Q: The target is an anti-sigma-factor antagonist from Bacillaceae.
Target sequence: MNGTIKPLNRGAAIRFPVKDDIRDIVDFRSAMLDRIEKGETYLTVDMSDTLVVDSAGLGILVTGYKRLQEKGGHLIIRGVRNSVKETFVQARLSDIFTFQ
Starting design, VH and VL, each chain numbered sequentially: VH: QVQLQQSGAELVRPGASVTLSCKASGYTESELLVHWVKQTPVHGLEWIGTISPFLGRTAYNQKFKGKAILTAGKSSSTAYMELRSLTSEDSAVYYCTGEFGYFDYWGQGTLVTVSA VL: DVVMTQTPLSLPVSLGDQASISCRSSQSLLNKYGSYLLHWYLQKPGQSPNLLIYKASNRASGVPDRFSGSGSGTDFTLKISRVEAEDLGVYFCSQSAYDPYTFGGGTKLEIK

The predicted pose of the binder on its target:
């Protein structure tokens, strides 16, 4: 189709919060959105230490997806455990993200 | 653009309780965080606590546990702070702020005066 | 609690001067995402505080580029390259790296 591939701006993976602490969730959301605002179009979220994700955590990831989509970007979820991936399936979110 | 509208000044007696409100507009409802901050000449600015209706969570500065109770309205557009067992040390201007650990939006402040 | 120490307490200036305000924390403010969670606010007379700088060096929306933040670890500086009348008021730093969030005692920027 197009002979030139637009360069993707990507940084290191950002770790999804493990603690059930409002501060950690707020810091993750701020870090994610700040990277997107500063021009990253390829963002990897590391969930390898995540044992449980609730609807609030899913909502934050959806926010990141929407902000990246507005810029033609991608949200990648890395290291998700099977039990956590089932939460994405039950929430009908498994088709939105790219899993690695 | 987020705007925070606070309830009006309160003149209250010692031992009473008062509830302050903070109404947010111009934001996406799923991501509202409201912090409460106290300002006095003696102690300056002090963080009281945070409520997130979206996250279903509250967090308190240990200094204000039992003094302040943070709640939210059903629509998640209004946050409330109840101050209990008021003393003269509770006389202050109280701000609601959002929405990160850095306070990027501030209400206009509510003056609470505790007087016999 | 993390103690935030601002200097000077009062900073008299002439319009057009450069101003520099220091904030020191009792602990490093680096978070696990590589940001320093140090923030600056201006409270103009009769008004609420307003955010100027977040995460040490990022200007908030609408803040003029004469404001800049720098620093790392425990030592942070706010600079105003050319003071204007609308810059007068009390400047506060804050940290959000530790529970509870804490503020500096303030620096009053005033005309000499």
């Amino acid at each position: 189709m197009n002979g030139t591939i637009k360069p993707l701006n990507r940084g290191a993976a950002i770790r999804f919060p493990v603690k059930d602490d409002i501060r950690d969730i707020v810091d993750f959301r701020s870090a994610m959105l700040d990277r997107i605002e500063k021009g990253e179009t390829y963002l990897t979220v590391d969930m390898s230490d995540t044992l449980v994700v609730d609807s609030a955590g899913l909502g934050i990831l959806v926010t990141g997806y929407k902000r990246l989509q507005e810029k033609g970007g991608h949200l990648i979820i890395r290291g998700v455990r099977n039990s956590v991936k089932e939460t994405f399936v039950q929430a009908r979110l498994s088709d939105i993200f790219t899993f690695q | 653009q987020v705007q925070l509208q606070q309830s009006g000044a309160e003149l209250v007696r010692p031992g009473a309780s008062v509830t302050l409100s903070c109404k947010a507009s111009g934001y996406t409802e799923s991501e509202l965080l409201v912090h409460w901050v106290k300002q006095t000449p003696v102690h300056g600015l002090e963080w009281i606590g945070t409520i997130s209706p979206f996250l279903g969570r509250t967090a308190y500065n240990q200094k204000f546990k039992g003094k302040a109770i943070l709640t939210a309205g059903k629509s998640s557009s209004t946050a409330y702070m109840e101050l209990r067992s008021l003393t003269s040390e509770d006389s202050a201007v109280y701000y609601c702020t959002g929405e990160f650990g850095y306070f990027d939006y501030w209400g206009q402040g509510t003056l609470v005066t505790v007087s016999a | 609690d993390v103690v935030m120490t601002q200097t000077p307490l009062s900073l008299p200036v002439s319009l057009g001067d450069q101003a520099s305000i220091s904030c020191r924390s009792s602990q490093s403010l680096l978070n696990k995402y590589g940001s320093y969670l140090l923030h600056w606010y201006l409270q103009k007379p009769g008004q609420s505080p307003n955010l100027l700088i977040y995460k040490a060096s990022n200007r908030a929306s609408g803040v003029p580029d004469r404001f800049s933040g720098s620093g790392s670890g425990t030592d942070f500086t706010l600079k105003i390259s050319r003071v204007e009348a609308e810059d007068l008021g009390v400047y506060f730093c804050s940290q959000s790296a530790y529970d509870p969030y804490t503020f500096g005692g303030g620096t009053k920027l005033e005309i000499k």
No structure or binding effect here was measured in a laboratory; all of them are model predictions. The first design carries two VH mutations, L55V in CDR-H2 and G101L in CDR-H3. How does it compare with the starting design?

A: The modelled interface is essentially unchanged, so the starting design remains the incumbent. Leu55 of VH packs against the target's Ile22, Ile25 and Ala56, whereas Val55 rests on Ser55 and Ala56. The new Leu101 only grazes the target's Val26 and Arg29. Nearby, VH Arg57 trades a salt bridge with the target's Asp20 for a hydrogen bond to that residue's backbone, and VH Tyr102 gains a hydrogen bond to Ser30. The smaller valine probably covers less of the greasy patch, with the new polar contacts perhaps compensating.

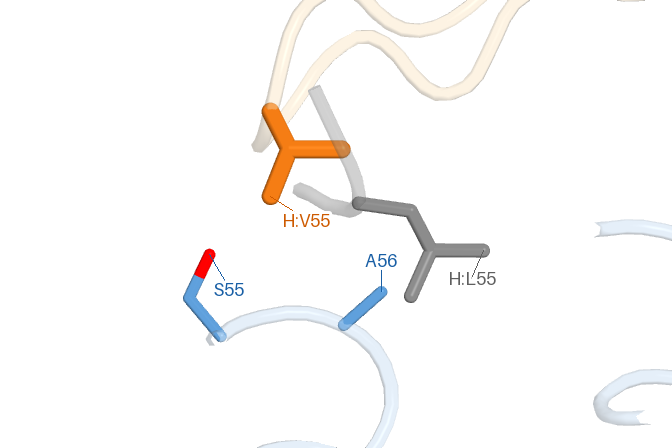
VH L55V with the target's Ser55 and Ala56, the old binder laid onto the new pose; the old side chain is gray, the new one orange and the target's residues blue. Throughout, dashed lines are the polar contacts of just the one model drawn; the text counts only contacts that most of the models share.

Q: The next design changes CDR-H2 of VH at two places, S52A and R57K. What happens?

A: The modelled interface improves, and both mutations are carried forward in a new incumbent. Ser52 only brushes the target's Ile22, while Ala52 packs against it. Arg57 forms salt bridges with Asp20 and Asp54 and lies against Ile22. Lys57 keeps the Asp20 bridge, adds a hydrogen bond to the Asp20 backbone and packs on Asp20, Ile22 and Ile25, but gives up Asp54. A plausible reading is that this spot suits a positive charge on a long, partly greasy side chain. The two mutations arrive together, so neither can be credited alone.

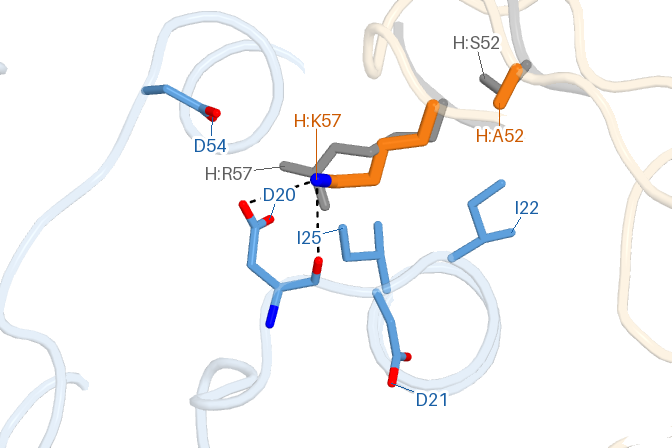
VH R57K and S52A beside the target's Asp20, Asp21, Ile22, Ile25 and Asp54.

Q: Now VH D104I, late in CDR-H3, is combined with VL K32Q in CDR-L1 and VL D99S in CDR-L3. Does the mix help?

A: Yes, the modelled interface improves again, and all three mutations join the incumbent. VL Lys32 merely grazes the target's Asp24, whereas Gln32 hydrogen-bonds to Arg15. Position 99 of VL touches Arg23 only lightly before and after, and VH position 104 has no steady contact either way. Elsewhere, VH Phe100 now packs on Val26 and VH Tyr102 hydrogen-bonds to Ser30. Neutral glutamine may sit more easily than lysine near the positive Arg15, but the contacts don't show what the other two mutations contribute.

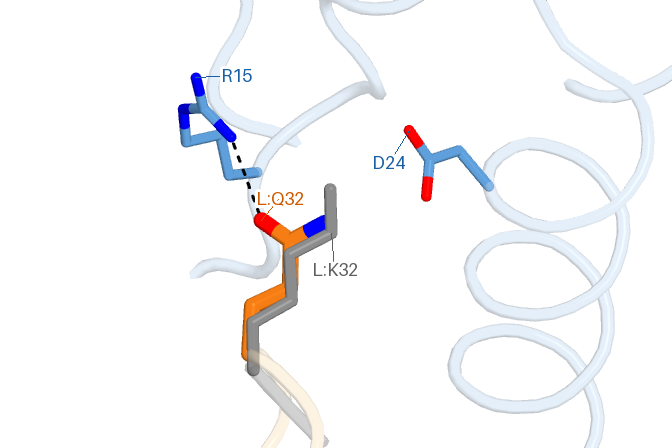
VL K32Q with the target's Arg15 and Asp24.

Q: Two VL tyrosines change next: Y33L in CDR-L1 and Y98F in CDR-L3. What do the predictions say?

A: The modelled interface deteriorates sharply, and the incumbent stands. Tyr33 packs on the target's Ile14, Arg15, Asp27, Phe28 and Ala31 and hydrogen-bonds to the Arg15 backbone; Leu33 keeps only the packing on Ile14. Position 98 grazes Arg23 with either residue. VL Lys55 also loses its salt bridge with Asp34, while VH Glu31 gains one with Arg67. Leucine has neither the aromatic ring nor the hydroxyl of tyrosine, which probably matters here, though Y98F came along too.

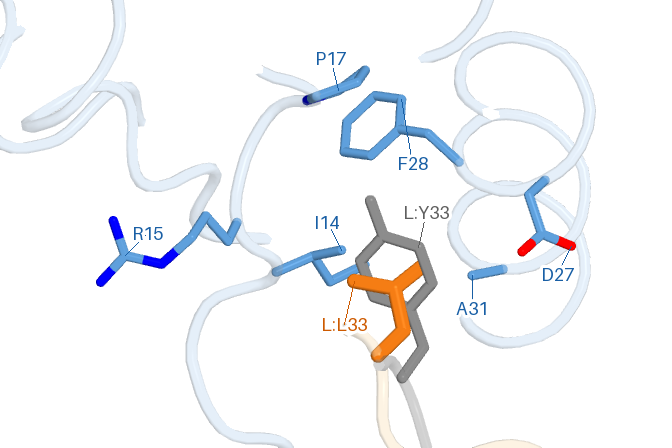
VL Y33L among the target's Ile14, Arg15, Pro17, Asp27, Phe28 and Ala31.

Q: What about VH E31N in CDR-H1, VH E99Y in CDR-H3 and VL Y101Q in CDR-L3, all at once?

A: The modelled interface deteriorates, and the incumbent is kept. Glu31 packs on the target's Arg29 and Ile60, forms a salt bridge with Arg29 and hydrogen-bonds to Thr63 and the Ile60 backbone; Asn31 only skims Arg29. Glu99 also bridges Arg29, which Tyr99 just brushes. VL Tyr101 packs on Arg23, but Gln101 has no steady contact. Removing two negative charges that face a positive arginine is a likely cost, although the three mutations can't be separated.

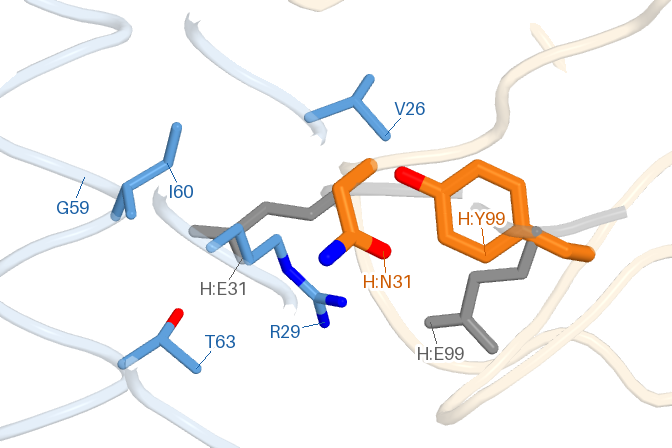
VH E31N and E99Y near the target's Val26, Arg29, Gly59, Ile60 and Thr63.

Q: The next design pairs VH E99Y with two CDR-L1 mutations in VL, N31Y and Y33F. Where does it land?

A: Far behind the incumbent, which is retained: the modelled interface deteriorates sharply. VH Glu99 again loses its salt bridge with the target's Arg29, and Tyr99 finds no steady contact. VL Tyr31 does gain, packing on Asp27 and hydrogen-bonding to Asp24, where Asn31 only grazed Asp27. Phe33 still packs on Ile14, Asp27, Phe28 and Ala31 but drops Arg15, including the hydrogen bond to its backbone. The lost charge at VH position 99 may be part of the cost, but this combination doesn't say which mutation does the damage.

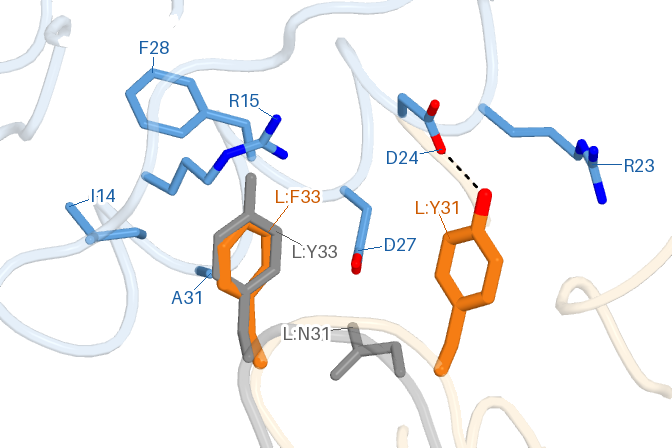
VL Y33F and N31Y with the target's Ile14, Arg15, Arg23, Asp24, Asp27, Phe28 and Ala31.

Q: Here is a single mutation, VL Y54F, in the framework beside CDR-L2. What does removing one hydroxyl do?

A: The modelled interface deteriorates, so the incumbent stays. Tyr54 hydrogen-bonds to the target's Asp34; Phe54 has no steady contact. The neighbouring VL Lys55 loses its salt bridge with the same aspartate. Since phenylalanine differs only by the missing hydroxyl, the lost polar contact with Asp34 is the likely reason.

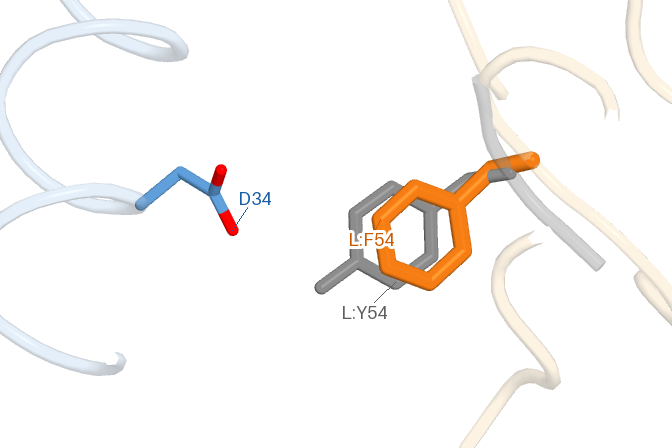
VL Y54F beside the target's Asp34.

Q: VL K55Y in CDR-L2 is joined by VL Y101E in CDR-L3. What is the result?

A: A sharp deterioration of the modelled interface, leaving the incumbent in place. Lys55 hydrogen-bonds to the target's Ser30 and forms a salt bridge with Asp34; Tyr55 packs on Asp34 without replacing that bridge. Tyr101 packs on Arg23, while Glu101 only brushes it, despite the opposite charge. VL Ala97 also loses the hydrogen bond from its backbone to Arg23. Losing lysine's positive charge beside Asp34 probably hurts, but the share of each mutation is unknown.

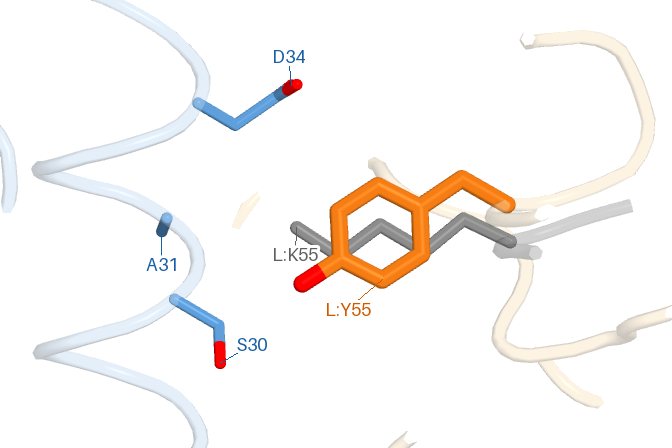
VL K55Y with the target's Ser30, Ala31 and Asp34.

Q: Next come VH Y27F in CDR-H1 and, in CDR-L1 of VL, N31T and Y33P. How do they fare?

A: The modelled interface deteriorates sharply, and the incumbent is unchanged. The model doesn't settle on a trustworthy placement of this design, so its new contacts can't be read. In the incumbent, VH Tyr27 has no steady contact, VL Asn31 only grazes Asp27, and VL Tyr33 packs broadly across Ile14, Arg15, Asp27, Phe28 and Ala31. Proline's lack of an aromatic ring is a reasonable suspect, not an isolated cause.

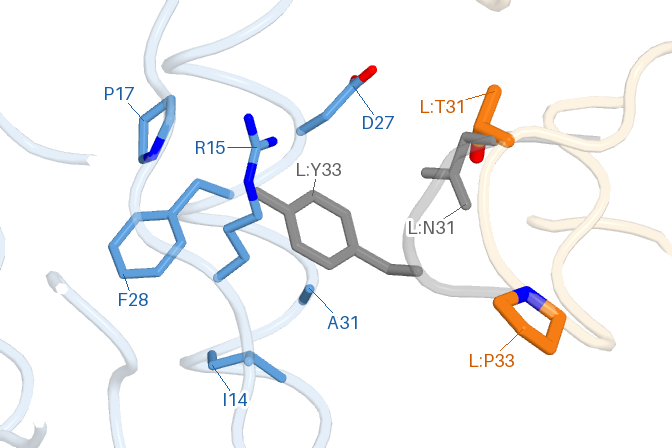
VL Y33P and N31T laid onto the earlier design's pose, with the target's Ile14, Arg15, Pro17, Asp27, Phe28 and Ala31.

Q: And VL Y33T, with nothing else changed?

A: The modelled interface again deteriorates sharply, and the incumbent holds. Thr33 merely skims the target's Ile14 and Asp27, losing the broad packing and the hydrogen bond to the Arg15 backbone. New packing by VH Phe54 on Arg29, VH Leu55 on Ile60 and VH Lys57 on Ile25 doesn't make up for it. Threonine has a hydroxyl but no ring, so a small polar side chain seems unable to fill this site.

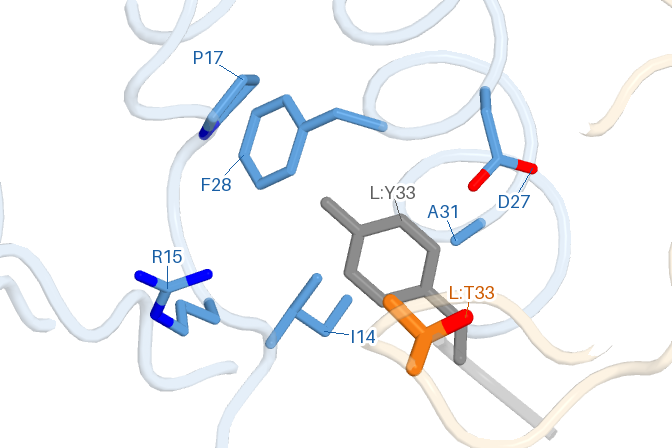
VL Y33T among the target's Ile14, Arg15, Pro17, Asp27, Phe28 and Ala31.

Q: VL S99R puts a large positive residue into CDR-L3. Is that useful?

A: Not by these predictions: the modelled interface deteriorates sharply, and the incumbent remains. Ser99 only grazes the target's Arg23. Arg99 does form a salt bridge with Asp21, yet VL Lys55 loses its bridge with Asp34, and VH Phe100 and Tyr102 lose their contacts with Ser30. Crowding a second positive charge near Arg23 may cost more than the new bridge returns.

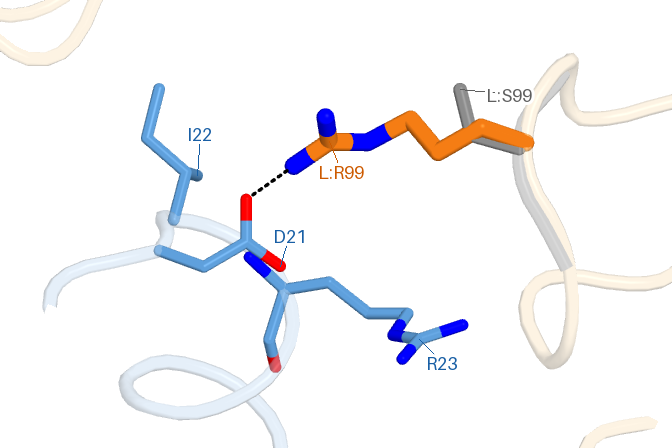
VL S99R near the target's Asp21, Ile22 and Arg23.

Q: What does VH F103L do, near the end of CDR-H3?

A: The modelled interface improves, and F103L enters the incumbent. Neither Phe103 nor Leu103 has a steady contact with the target, but the predicted pose shifts. VH Leu33 and Ala52 now pack on the target's Ile22, and VH Leu55 on Ala56. In exchange, VH Glu31 loses its hydrogen bond to Thr63, VH Glu99 its salt bridge with Arg29, and VH Phe100 its packing on Val26. Any benefit must be indirect, and the contacts don't explain how it arises.

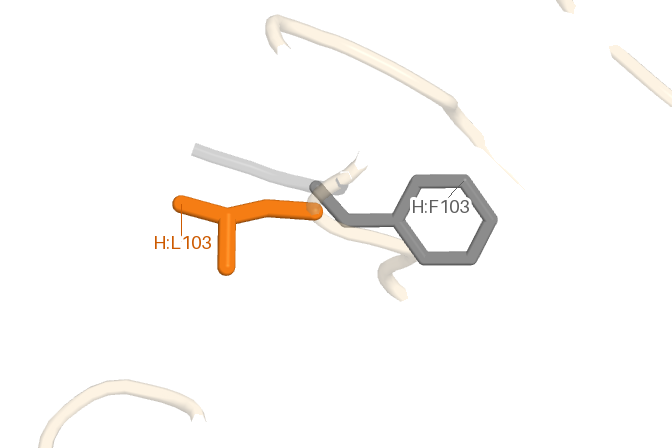
VH F103L, with no target residue close enough to be drawn.

Q: VH L33N then changes CDR-H1 on its own. What follows?

A: The modelled interface deteriorates, and the incumbent is kept. Leu33 packs on the target's Ile22 and Val26; Asn33 barely reaches Val26. VH Lys57 loses its hydrogen bond to the Asp20 backbone, and VL Ser96 and Tyr101 lose theirs to Arg23. A polar asparagine is probably a poor match for two greasy target side chains.

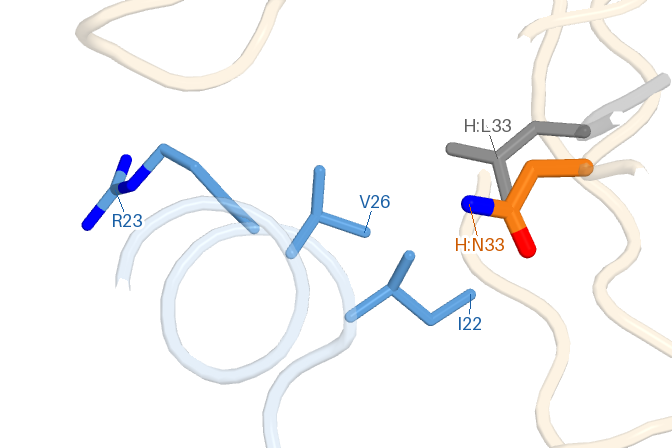
VH L33N with the target's Ile22, Arg23 and Val26.

Q: Now VH E99D in CDR-H3 is paired with VL A97K in CDR-L3. Does the shorter acid serve?

A: The modelled interface deteriorates, so the incumbent stays. In the incumbent's shifted pose, Glu99 forms a salt bridge with the target's Arg23; Asp99 has no steady contact. VL position 97 goes from grazing Arg23 to hydrogen-bonding with it through the binder's own backbone. The pose moves again, and VH Leu33 loses Ile22 while VH Lys57 loses its bridge with Asp54. Aspartate keeps the charge but is shorter, which may leave it out of reach, though A97K clouds the comparison.

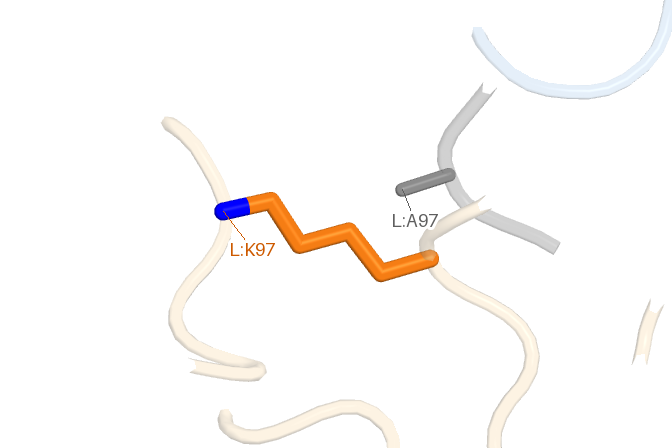
VL A97K, with no target residue close enough to be drawn.

Q: Finally, VL Y33F is tried alone in the current incumbent. What changes?

A: Essentially nothing in the overall prediction, and the incumbent keeps Tyr33. Phe33 still packs on the target's Ile14, Asp27, Phe28 and Ala31 but loses the hydrogen bond to the Arg15 backbone. VL Gln32 also loses its hydrogen bond to Arg15, while VL Leu37 and Tyr101 now pack on Arg23. The retained aromatic ring probably accounts for most of this position's value.

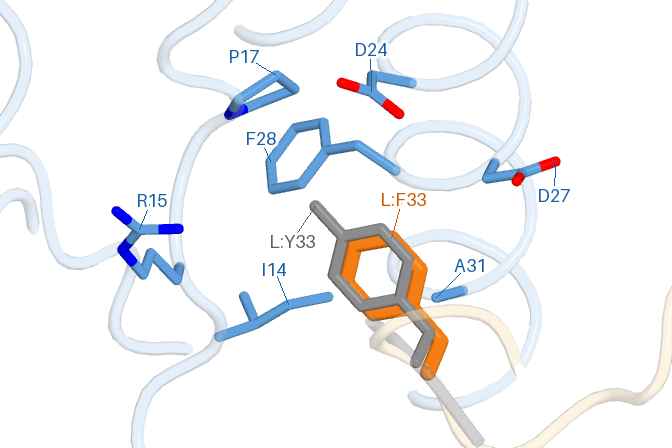
VL Y33F among the target's Ile14, Arg15, Pro17, Asp24, Asp27, Phe28 and Ala31.

Q: Which design ends up best?

A: The incumbent with VH S52A, R57K, F103L and D104I, and VL K32Q and D99S. Its modelled interface is far better than the starting design's.
Best design, VH and VL: VH: QVQLQQSGAELVRPGASVTLSCKASGYTESELLVHWVKQTPVHGLEWIGTIAPFLGKTAYNQKFKGKAILTAGKSSSTAYMELRSLTSEDSAVYYCTGEFGYLIYWGQGTLVTVSA VL: DVVMTQTPLSLPVSLGDQASISCRSSQSLLNQYGSYLLHWYLQKPGQSPNLLIYKASNRASGVPDRFSGSGSGTDFTLKISRVEAEDLGVYFCSQSAYSPYTFGGGTKLEIK

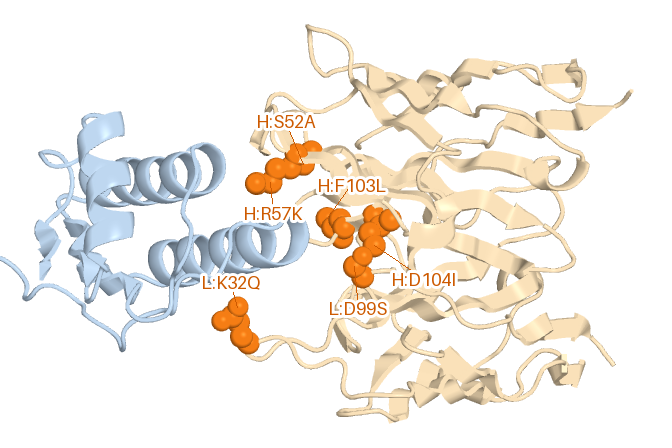
The whole final complex, target pale blue and binder pale orange, with the side chains that differ from the start as orange spheres.

Q: So what does this target want from a binder?

A: The predictions favor an aromatic residue at VL position 33, against Ile14, Asp27, Phe28 and Ala31. Phenylalanine can stand in for tyrosine there, threonine cannot, and leucine and proline fail in combined designs. At VH position 33 they favor a greasy side chain over Ile22 and Val26, not asparagine. VH position 55 also packs there, but exchanging leucine for valine, alongside G101L, makes little difference.

Charge should be matched. Lysine at VH position 57 suits Asp20 and Asp54, with small Ala52 beside it. Glutamate at VH position 99 can pair with Arg29 or Arg23, and every design replacing it does worse, though always with other mutations present. Glu31 of VH and Lys55 and Tyr101 of VL also look worth keeping, on similarly mixed evidence. The case for Tyr54 of VL, which reaches Asp34, is cleaner because it was tested alone.

What to avoid is arginine at VL position 99, near Arg23, and small or non-aromatic replacements at VL position 33. Residues without target contact, such as VH position 103, can still shift the predicted pose, so they deserve testing too.